Mutating a minibinder against a Corynebacterium AraC-type domain

The target is an AraC-type arabinose-binding/dimerisation domain-containing protein from Corynebacterium.

Target sequence: MTQELPIHDTSTFPARPNLESGETMHTYNLVDLAPAPSDAARPAVQRLGAHSGATIIAMTFTPGQVLADHKAAHPILVQAVAGELQFSCGDETVTLTPGMVLHLDPMVVHRVSVAADAKENGVLFLTMLTPRRD

Starting binder sequence: SLLDFLQELLKTNPKLAVQNFDEFLELLNEVERENKEKGDKETKKEVDKLFIKFLQVQSEIAAEEEEQ

This is the structural model for those sequences.
Amino acid sequence: MTQELPIHDTSTFPARPNLESGETMHTYNLVDLAPAPSDAARPAVQRLGAHSGATIIAMTFTPGQVLADHKAAHPILVQAVAGELQFSCGDETVTLTPGMVLHLDPMVVHRVSVAADAKENGVLFLTMLTPRRD
Amino acid sequence: SLLDFLQELLKTNPKLAVQNFDEFLELLNEVERENKEKGDKETKKEVDKLFIKFLQVQSEIAAEEEEQ
């Protein structure tokens, strides 16, 4: 054997509390909470919260990063917090900038990117709309 | 391997993987960082595939997390 590598099993994940019940108002400063950029070909992704009716995700794209074709089981709202994001669905591409909101039906294949020649990172805010629980 | 662990975890215990969303992704990023030094194309392909699958699995079970 070459080196001492840690053994990975389910104990690798520390126990984590579920989202706190009983809270009715949740605030997120997206400028402060945008995940640090990844050096991979794909964006950094962080789930900020999972609430009744909504799952909140933020992503940071450096120029040239791509979130490859995928789909979600629920409808989503997508917004740019910073920079310019290219949102593609089929043959159409929309440039998302702060102030715009894009809605997408569930199960529609889409892709997101920031141009390789962009002058700043793109920060994406995604809200996945889930059924309410009573 | 770390990649084998993440693949098996998502297959056999997707709720645990999704409960640890950010950690799962950070470990996947670590696999890719280690692979950049090796340059193994098969590992790169599996990392990209697992990333997309994980996001799709998260979307499929998001409502179940709200029930807890």

Every structure and binding effect described here is a computational prediction, not a measurement.

Step 1. The starting binder is the current lead, and its loop residue Q68 grazes target R133. Is Q68N expected to increase affinity? Result: No change is expected, and the lead stays. The shorter N68 has no steady target contact, suggesting that the original touch contributes little.

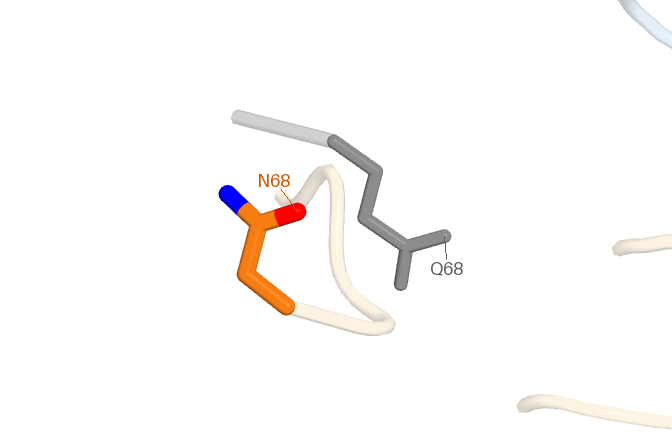
Binder mutation Q68N, with the old side chain gray and the new one orange; target residues, blue in these close-ups, are too distant to appear. These views use one predicted model apiece and draw its polar contacts as dashes; some don't hold up in repeat predictions, and the text doesn't count them.

Step 2. Binder E67, in the same C-terminal loop, also just brushes target R133. Is E67D worth pursuing? Result: Not for binding, which is predicted to be unchanged. D67 keeps the negative charge but has less reach and makes no lasting contact.

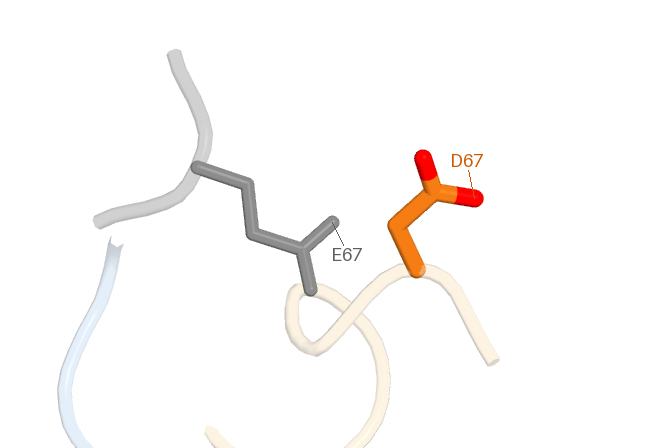
Binder mutation E67D, with no target residue close enough to draw.

Step 3. Binder L2 (helix 1) rests on target H8, L16 (helix 2) on target T10 and F13, and L27 (helix 3) on target F13. Do L2I, L16I and L27D together weaken or strengthen the association? Result: They are predicted to weaken it. No reliable bound arrangement emerges. A charge beside the aromatic F13 may be costly, but the two changes in side-chain branching could also matter.

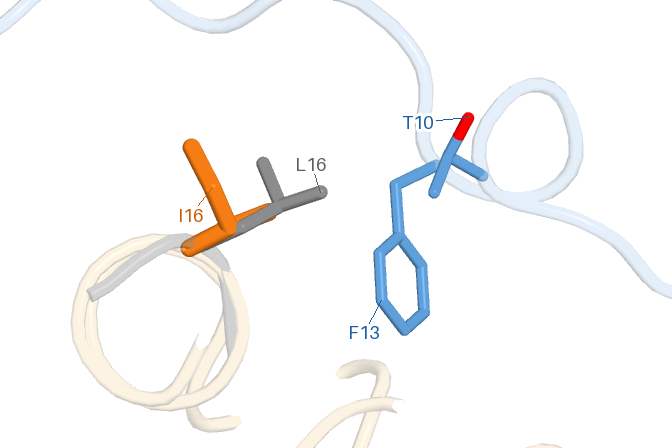
Binder mutation L16I, overlaid beside target T10 and F13.

Step 4. Binder E32, in helix 3, lies against target A40 and forms a salt bridge with target R42. What happens to binding with E32R? Result: Predicted binding deteriorates sharply, and the binder cannot be placed with confidence. The likely cause is the loss of an acidic partner for R42, compounded by putting a like charge beside it.

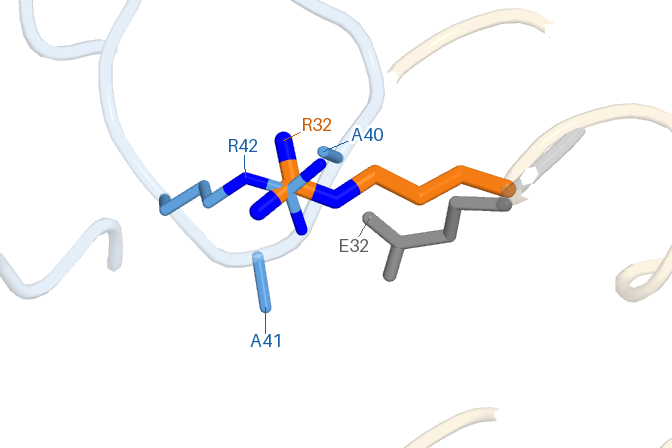
Binder mutation E32R, overlaid beside target A40, A41 and R42.

Step 5. Binder loop residue E67 makes only glancing contact with target R133. Should E67W be prioritized? Result: There is no particular reason to, as predicted binding is unchanged. The large ring finds no steady partner, so this position seems to matter little in the current lead.

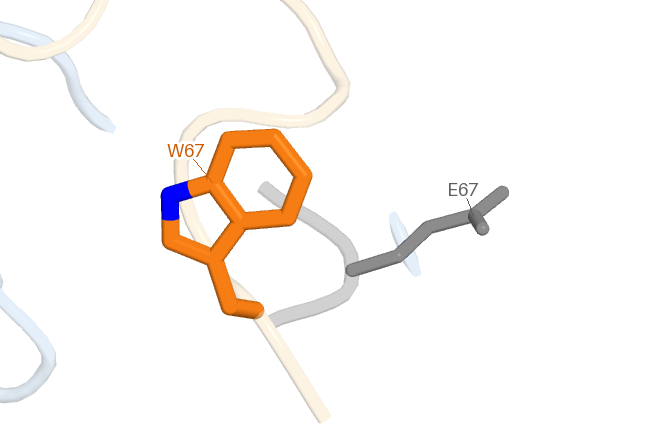
Binder mutation E67W, with no target residue close enough to draw.

Step 6. Binder D22, in helix 3, sits against target Q46 and hydrogen-bonds to the backbone of target R47. Binder A63 (helix 4) and E67 skim target H74 and R133, respectively. Are D22L, A63S and E67K together expected to increase affinity? Result: No, a large decrease is expected. The model settles on no dependable complex. Leucine's side chain cannot make the hydrogen bond, which makes D22L a suspect, though the three effects cannot be separated.

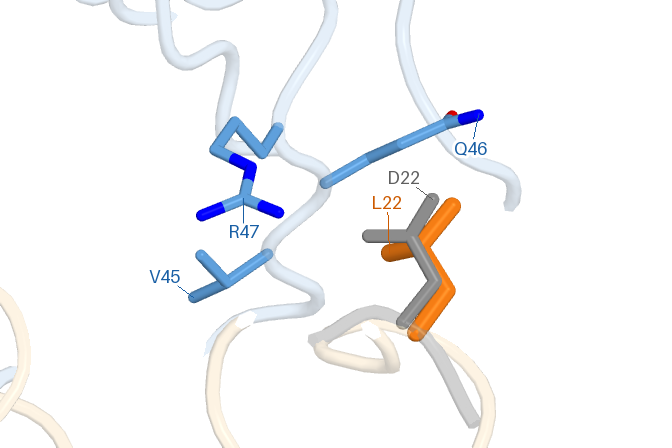
Binder mutation D22L, overlaid beside target V45, Q46 and R47.

Step 7. Binder N29, in helix 3, hydrogen-bonds to target R42. Binder S59, in helix 4, nestles against target A72 and M128, bonds to the backbone of A73, and uses its own backbone to bond to H74. Is N29T with S59D worth pursuing? Result: No, it is predicted to bind worse. T29 keeps its bond and D59 adds bonds to H74, but binder D22 loses its contacts with target Q46 and R47. That loss, or the cost of burying a charge at position 59, may outweigh the gains.

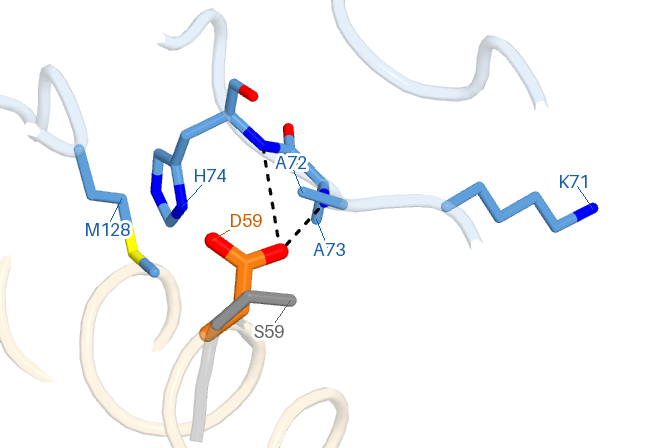
Binder mutation S59D beside target A72, A73, H74 and M128.

Step 8. Binder K36, in helix 3, hydrogen-bonds to the backbone of target D39, while binder E67 brushes target R133. Do K36N and E67W together weaken or strengthen the association? Result: The prediction is that they do neither. Both new residues lack steady contacts. Since E67W alone is neutral, the K36 bond appears dispensable.

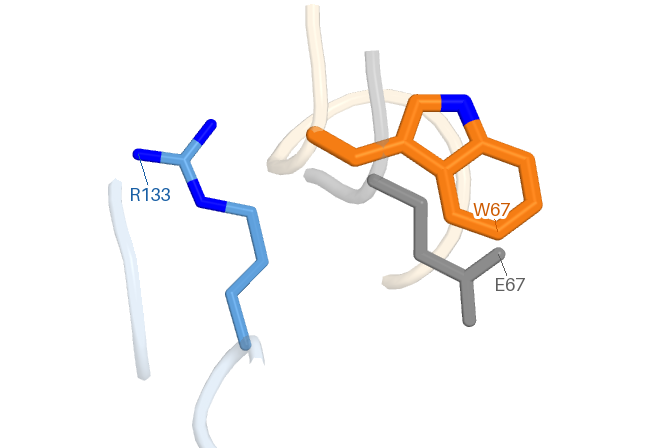
Binder mutation E67W near target R133.

Step 9. Binder L2 leans on target H8, and binder I52, in helix 4, on target A68 and H70. What happens to binding with L2D and I52E? Result: Predicted binding deteriorates, and the binder's placement becomes uncertain. Both mutations trade a nonpolar contact for a carboxylate that prefers water, so either could be responsible.

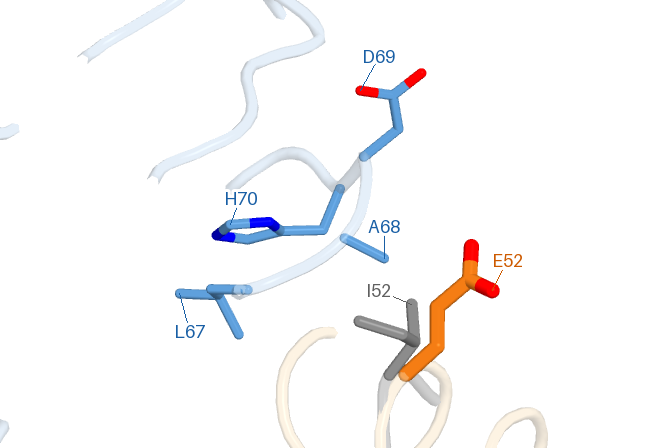
Binder mutation I52E, overlaid beside target L67, A68, D69 and H70.

Step 10. In binder helix 4, Q56 lightly touches target H70 and K71, and A63 lightly touches target H74. Should Q56E with A63P be prioritized? Result: Yes, predicted binding rises, and this becomes the current lead. E56 settles against H70 and K71 and hydrogen-bonds to the K71 backbone. P63 meets target A50, and binder E60 now contacts target A73. An acid may suit the neighboring lysine, and proline may reshape the helix end, but neither mutation is tested alone.

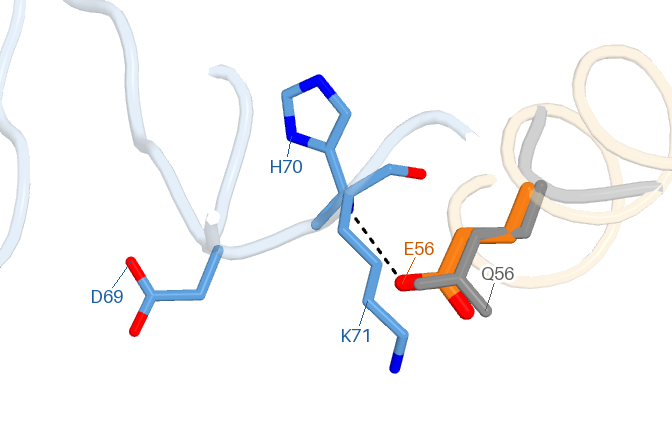
Binder mutation Q56E beside target D69, H70 and K71.

Step 11. Binder D22 still contacts target Q46 and bonds to the backbone of target R47. Is D22N expected to increase affinity? Result: Yes, a large increase is expected, and the variant takes over as the current lead. N22 keeps both contacts and also lies against R47, although binder F21 lets go of Q46. A neutral amide can both donate and accept hydrogen bonds and is cheaper to bury than a carboxylate, which may suit this target strand despite the nearby arginine.

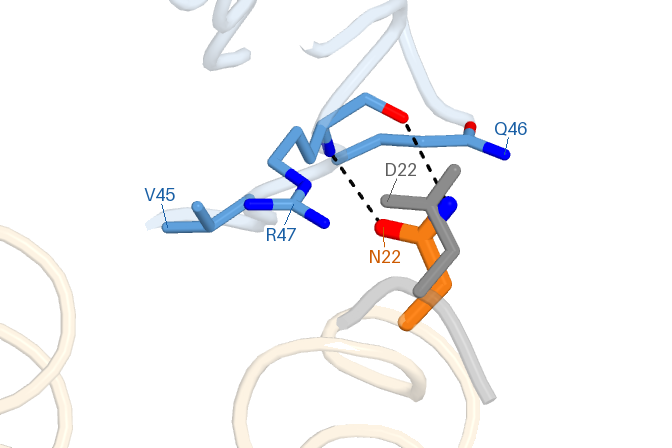
Binder mutation D22N beside target V45, Q46 and R47.

Step 12. In the current lead, binder E67 rests on target P17 and bonds to the backbone of target N18. Is E67D worth pursuing here? Result: Not for binding, where no change is predicted. D67 preserves both contacts and also nudges against N18, so either acid seems to serve.

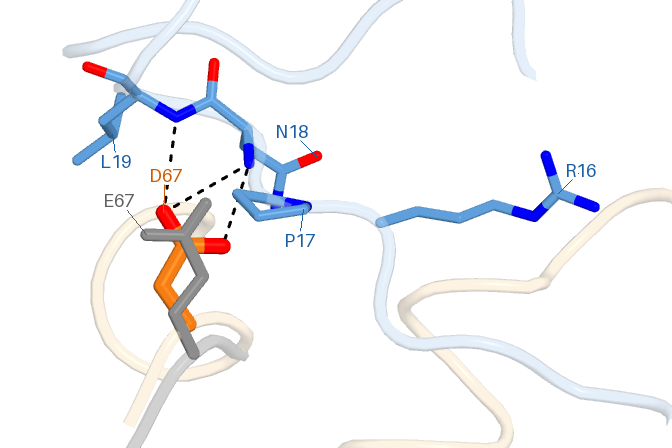
Binder mutation E67D beside target R16, P17, N18 and L19.

Step 13. Binder N22 engages target Q46 and R47, and binder P63 now lies against target A50, H51 and T130. Do N22D and P63G together weaken or strengthen the association? Result: They weaken it in the prediction. D22 keeps the backbone bond but no longer packs against R47, and G63 only skims T130. This agrees with the advantage of asparagine in step 11, while leaving glycine's share unclear.

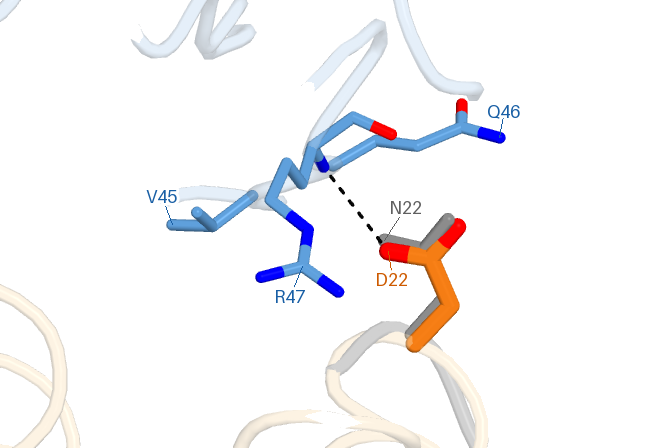
Binder mutation N22D beside target V45, Q46 and R47.

Step 14. Binder S59 sits against target A72 and hydrogen-bonds with target A73 and H74. What happens to binding with S59E? Result: Predicted binding deteriorates badly. E59 reaches target M128 but loses the bond to the A73 backbone, and binder N22 stops packing against target R47. Together with step 7, this suggests that the site prefers a small, uncharged side chain.

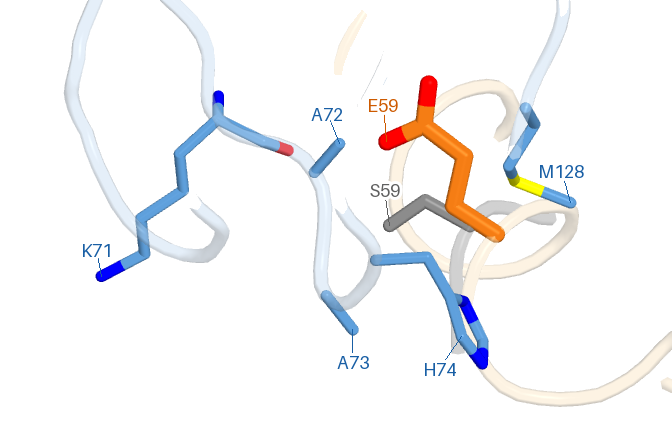
Binder mutation S59E beside target A72, A73, H74 and M128.

Step 15. Binder E32 pairs with target R42, while binder Q58, in helix 4, grazes target R47, T55, I57 and M128. Should E32F with Q58R be prioritized? Result: No, predicted binding falls steeply, with no trustworthy complex. As in step 4, the acid facing R42 is gone. A positive charge near R47 could add to the damage.

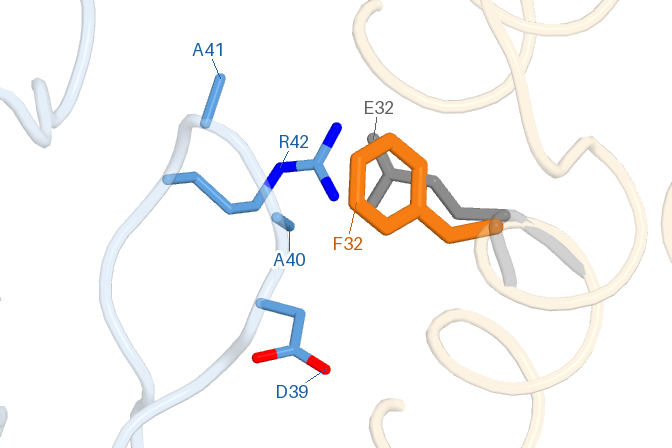
Binder mutation E32F, overlaid beside target D39, A40, A41 and R42.

Step 16. Binder loop residue N20 touches target F13 and hydrogen-bonds to target R16 and the P14 backbone. Binder D48, in helix 4, forms a salt bridge with target R42. Are N20G and D48E together expected to increase affinity? Result: No change is expected, and the lead stays. E48 keeps the bridge. G20 makes only faint contact, and binder E23 loses its salt bridge to R16. New contacts may compensate: binder Q19 bonds to the P14 backbone, L2 bonds to target H8, and L9 meets target T10.

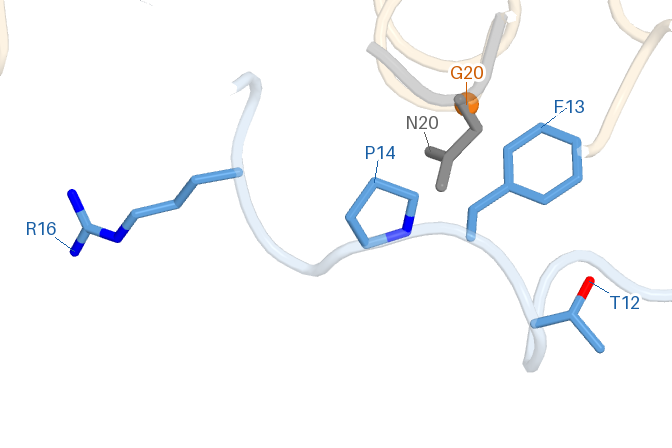
Binder mutation N20G beside target T12, F13, P14 and R16.

Step 17. Binder Q19 (helix 2) bonds to the backbone of target R16, binder N22 engages target Q46 and R47, and binder E64 (helix 4) rests on target L19. Is the combination of Q19I, N22F and E64M worth pursuing? Result: No, it is predicted to bind far worse. The binder docks differently, with F22 against target R47, I57, M59, L126 and M128, and no steady contact from I19 or M64. The new nonpolar packing apparently cannot replace what the three polar residues provide.

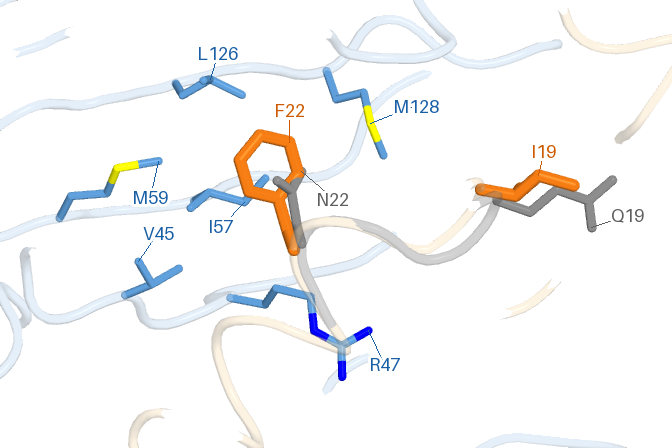
Binder mutations N22F and Q19I, overlaid with target V45, R47, I57, M59, L126 and M128.

Step 18. In the binder's C-terminal loop, E65 has no steady partner, E66 forms a salt bridge with target R47, and E67 contacts target P17 and N18. Do E65I, E66P and E67D together weaken or strengthen the association? Result: They are predicted to strengthen it, giving a new current lead. The I65 backbone bonds to target R133, D67 forms a salt bridge with it, and P66 grazes target N18, A50 and R133. R47 gains hydrogen bonds from binder Q68 and the Q19 backbone, although binder N22 no longer packs against it. E67D alone is neutral, so the benefit probably involves the other mutations repositioning the tail.

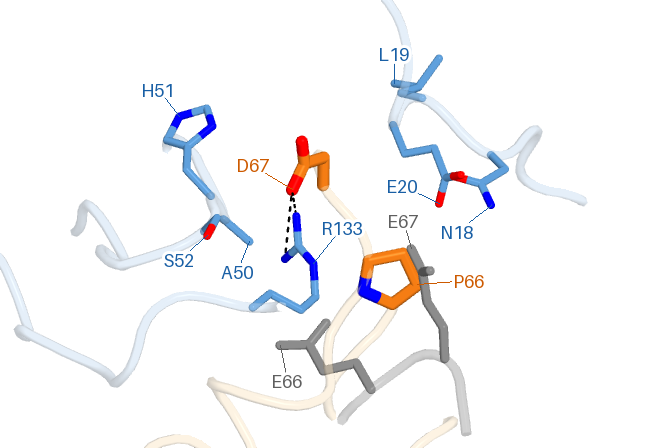
Binder mutations E67D and E66P, overlaid with target N18, L19, A50, H51 and R133.

Step 19. In binder helix 3, F24 just reaches target F13, L28 just reaches target R42, and N29 hydrogen-bonds to R42. What happens to binding with F24Y, L28A and N29V? Result: Predicted binding deteriorates greatly, and no convincing complex forms. Valine's side chain cannot bond to R42, and the other two mutations might disturb the binder's own packing. Their separate effects are unknown.

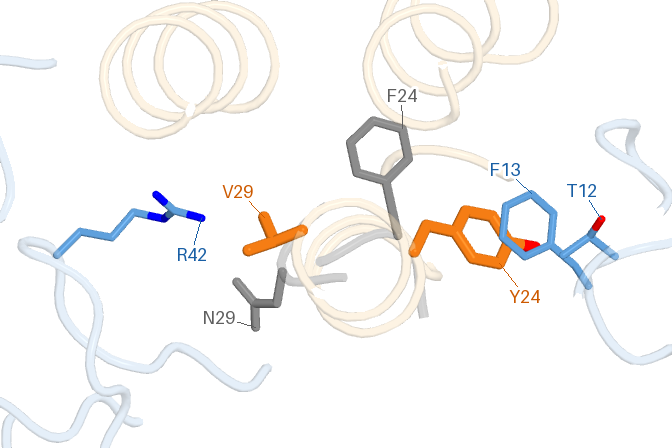
Binder mutations F24Y and N29V, overlaid beside target T12, F13 and R42.

The best design overall is the lead from step 18, carrying D22N, Q56E, A63P, E65I, E66P and E67D. It has a confidently modelled interface and is predicted to bind far better than the starting binder.

Final binder sequence: SLLDFLQELLKTNPKLAVQNFNEFLELLNEVERENKEKGDKETKKEVDKLFIKFLEVQSEIAPEIPDQ

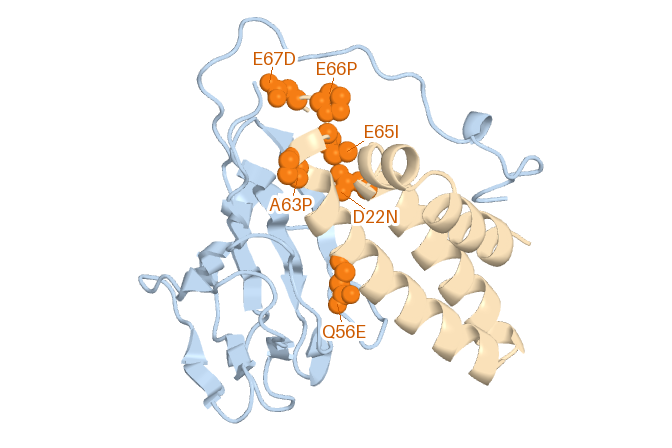
The final complex, with the target pale blue, the binder pale orange, and side chains that differ from the start as orange spheres.

The predictions favor a binder that surrounds target R42 with acids at positions 32 and 48 and a hydrogen-bonding side chain at 29. They favor asparagine at binder position 22, against target Q46 and R47, and the small serine at 59, beside target A72 to H74.

Nonpolar binder residues carry much of the remaining modelled interface: L2, F5, L9, L16 and L27 cover target H8 to F13, F21, L25 and F51 meet target V45, and I52 meets target A68 and H70. Binder E56 with P63 is favored as a pair, and I65, P66 and D67 as a group that brings the tail to target R133. Binder K36 appears replaceable, and lone substitutions at 67 or 68 make little predicted difference.

The clearest things to avoid are reversing the charge at binder position 32 and placing glutamate at 59. The predictions also disfavor nonpolar residues at 22 and acids in place of L2, L27 or I52, although that evidence comes only from combined mutations.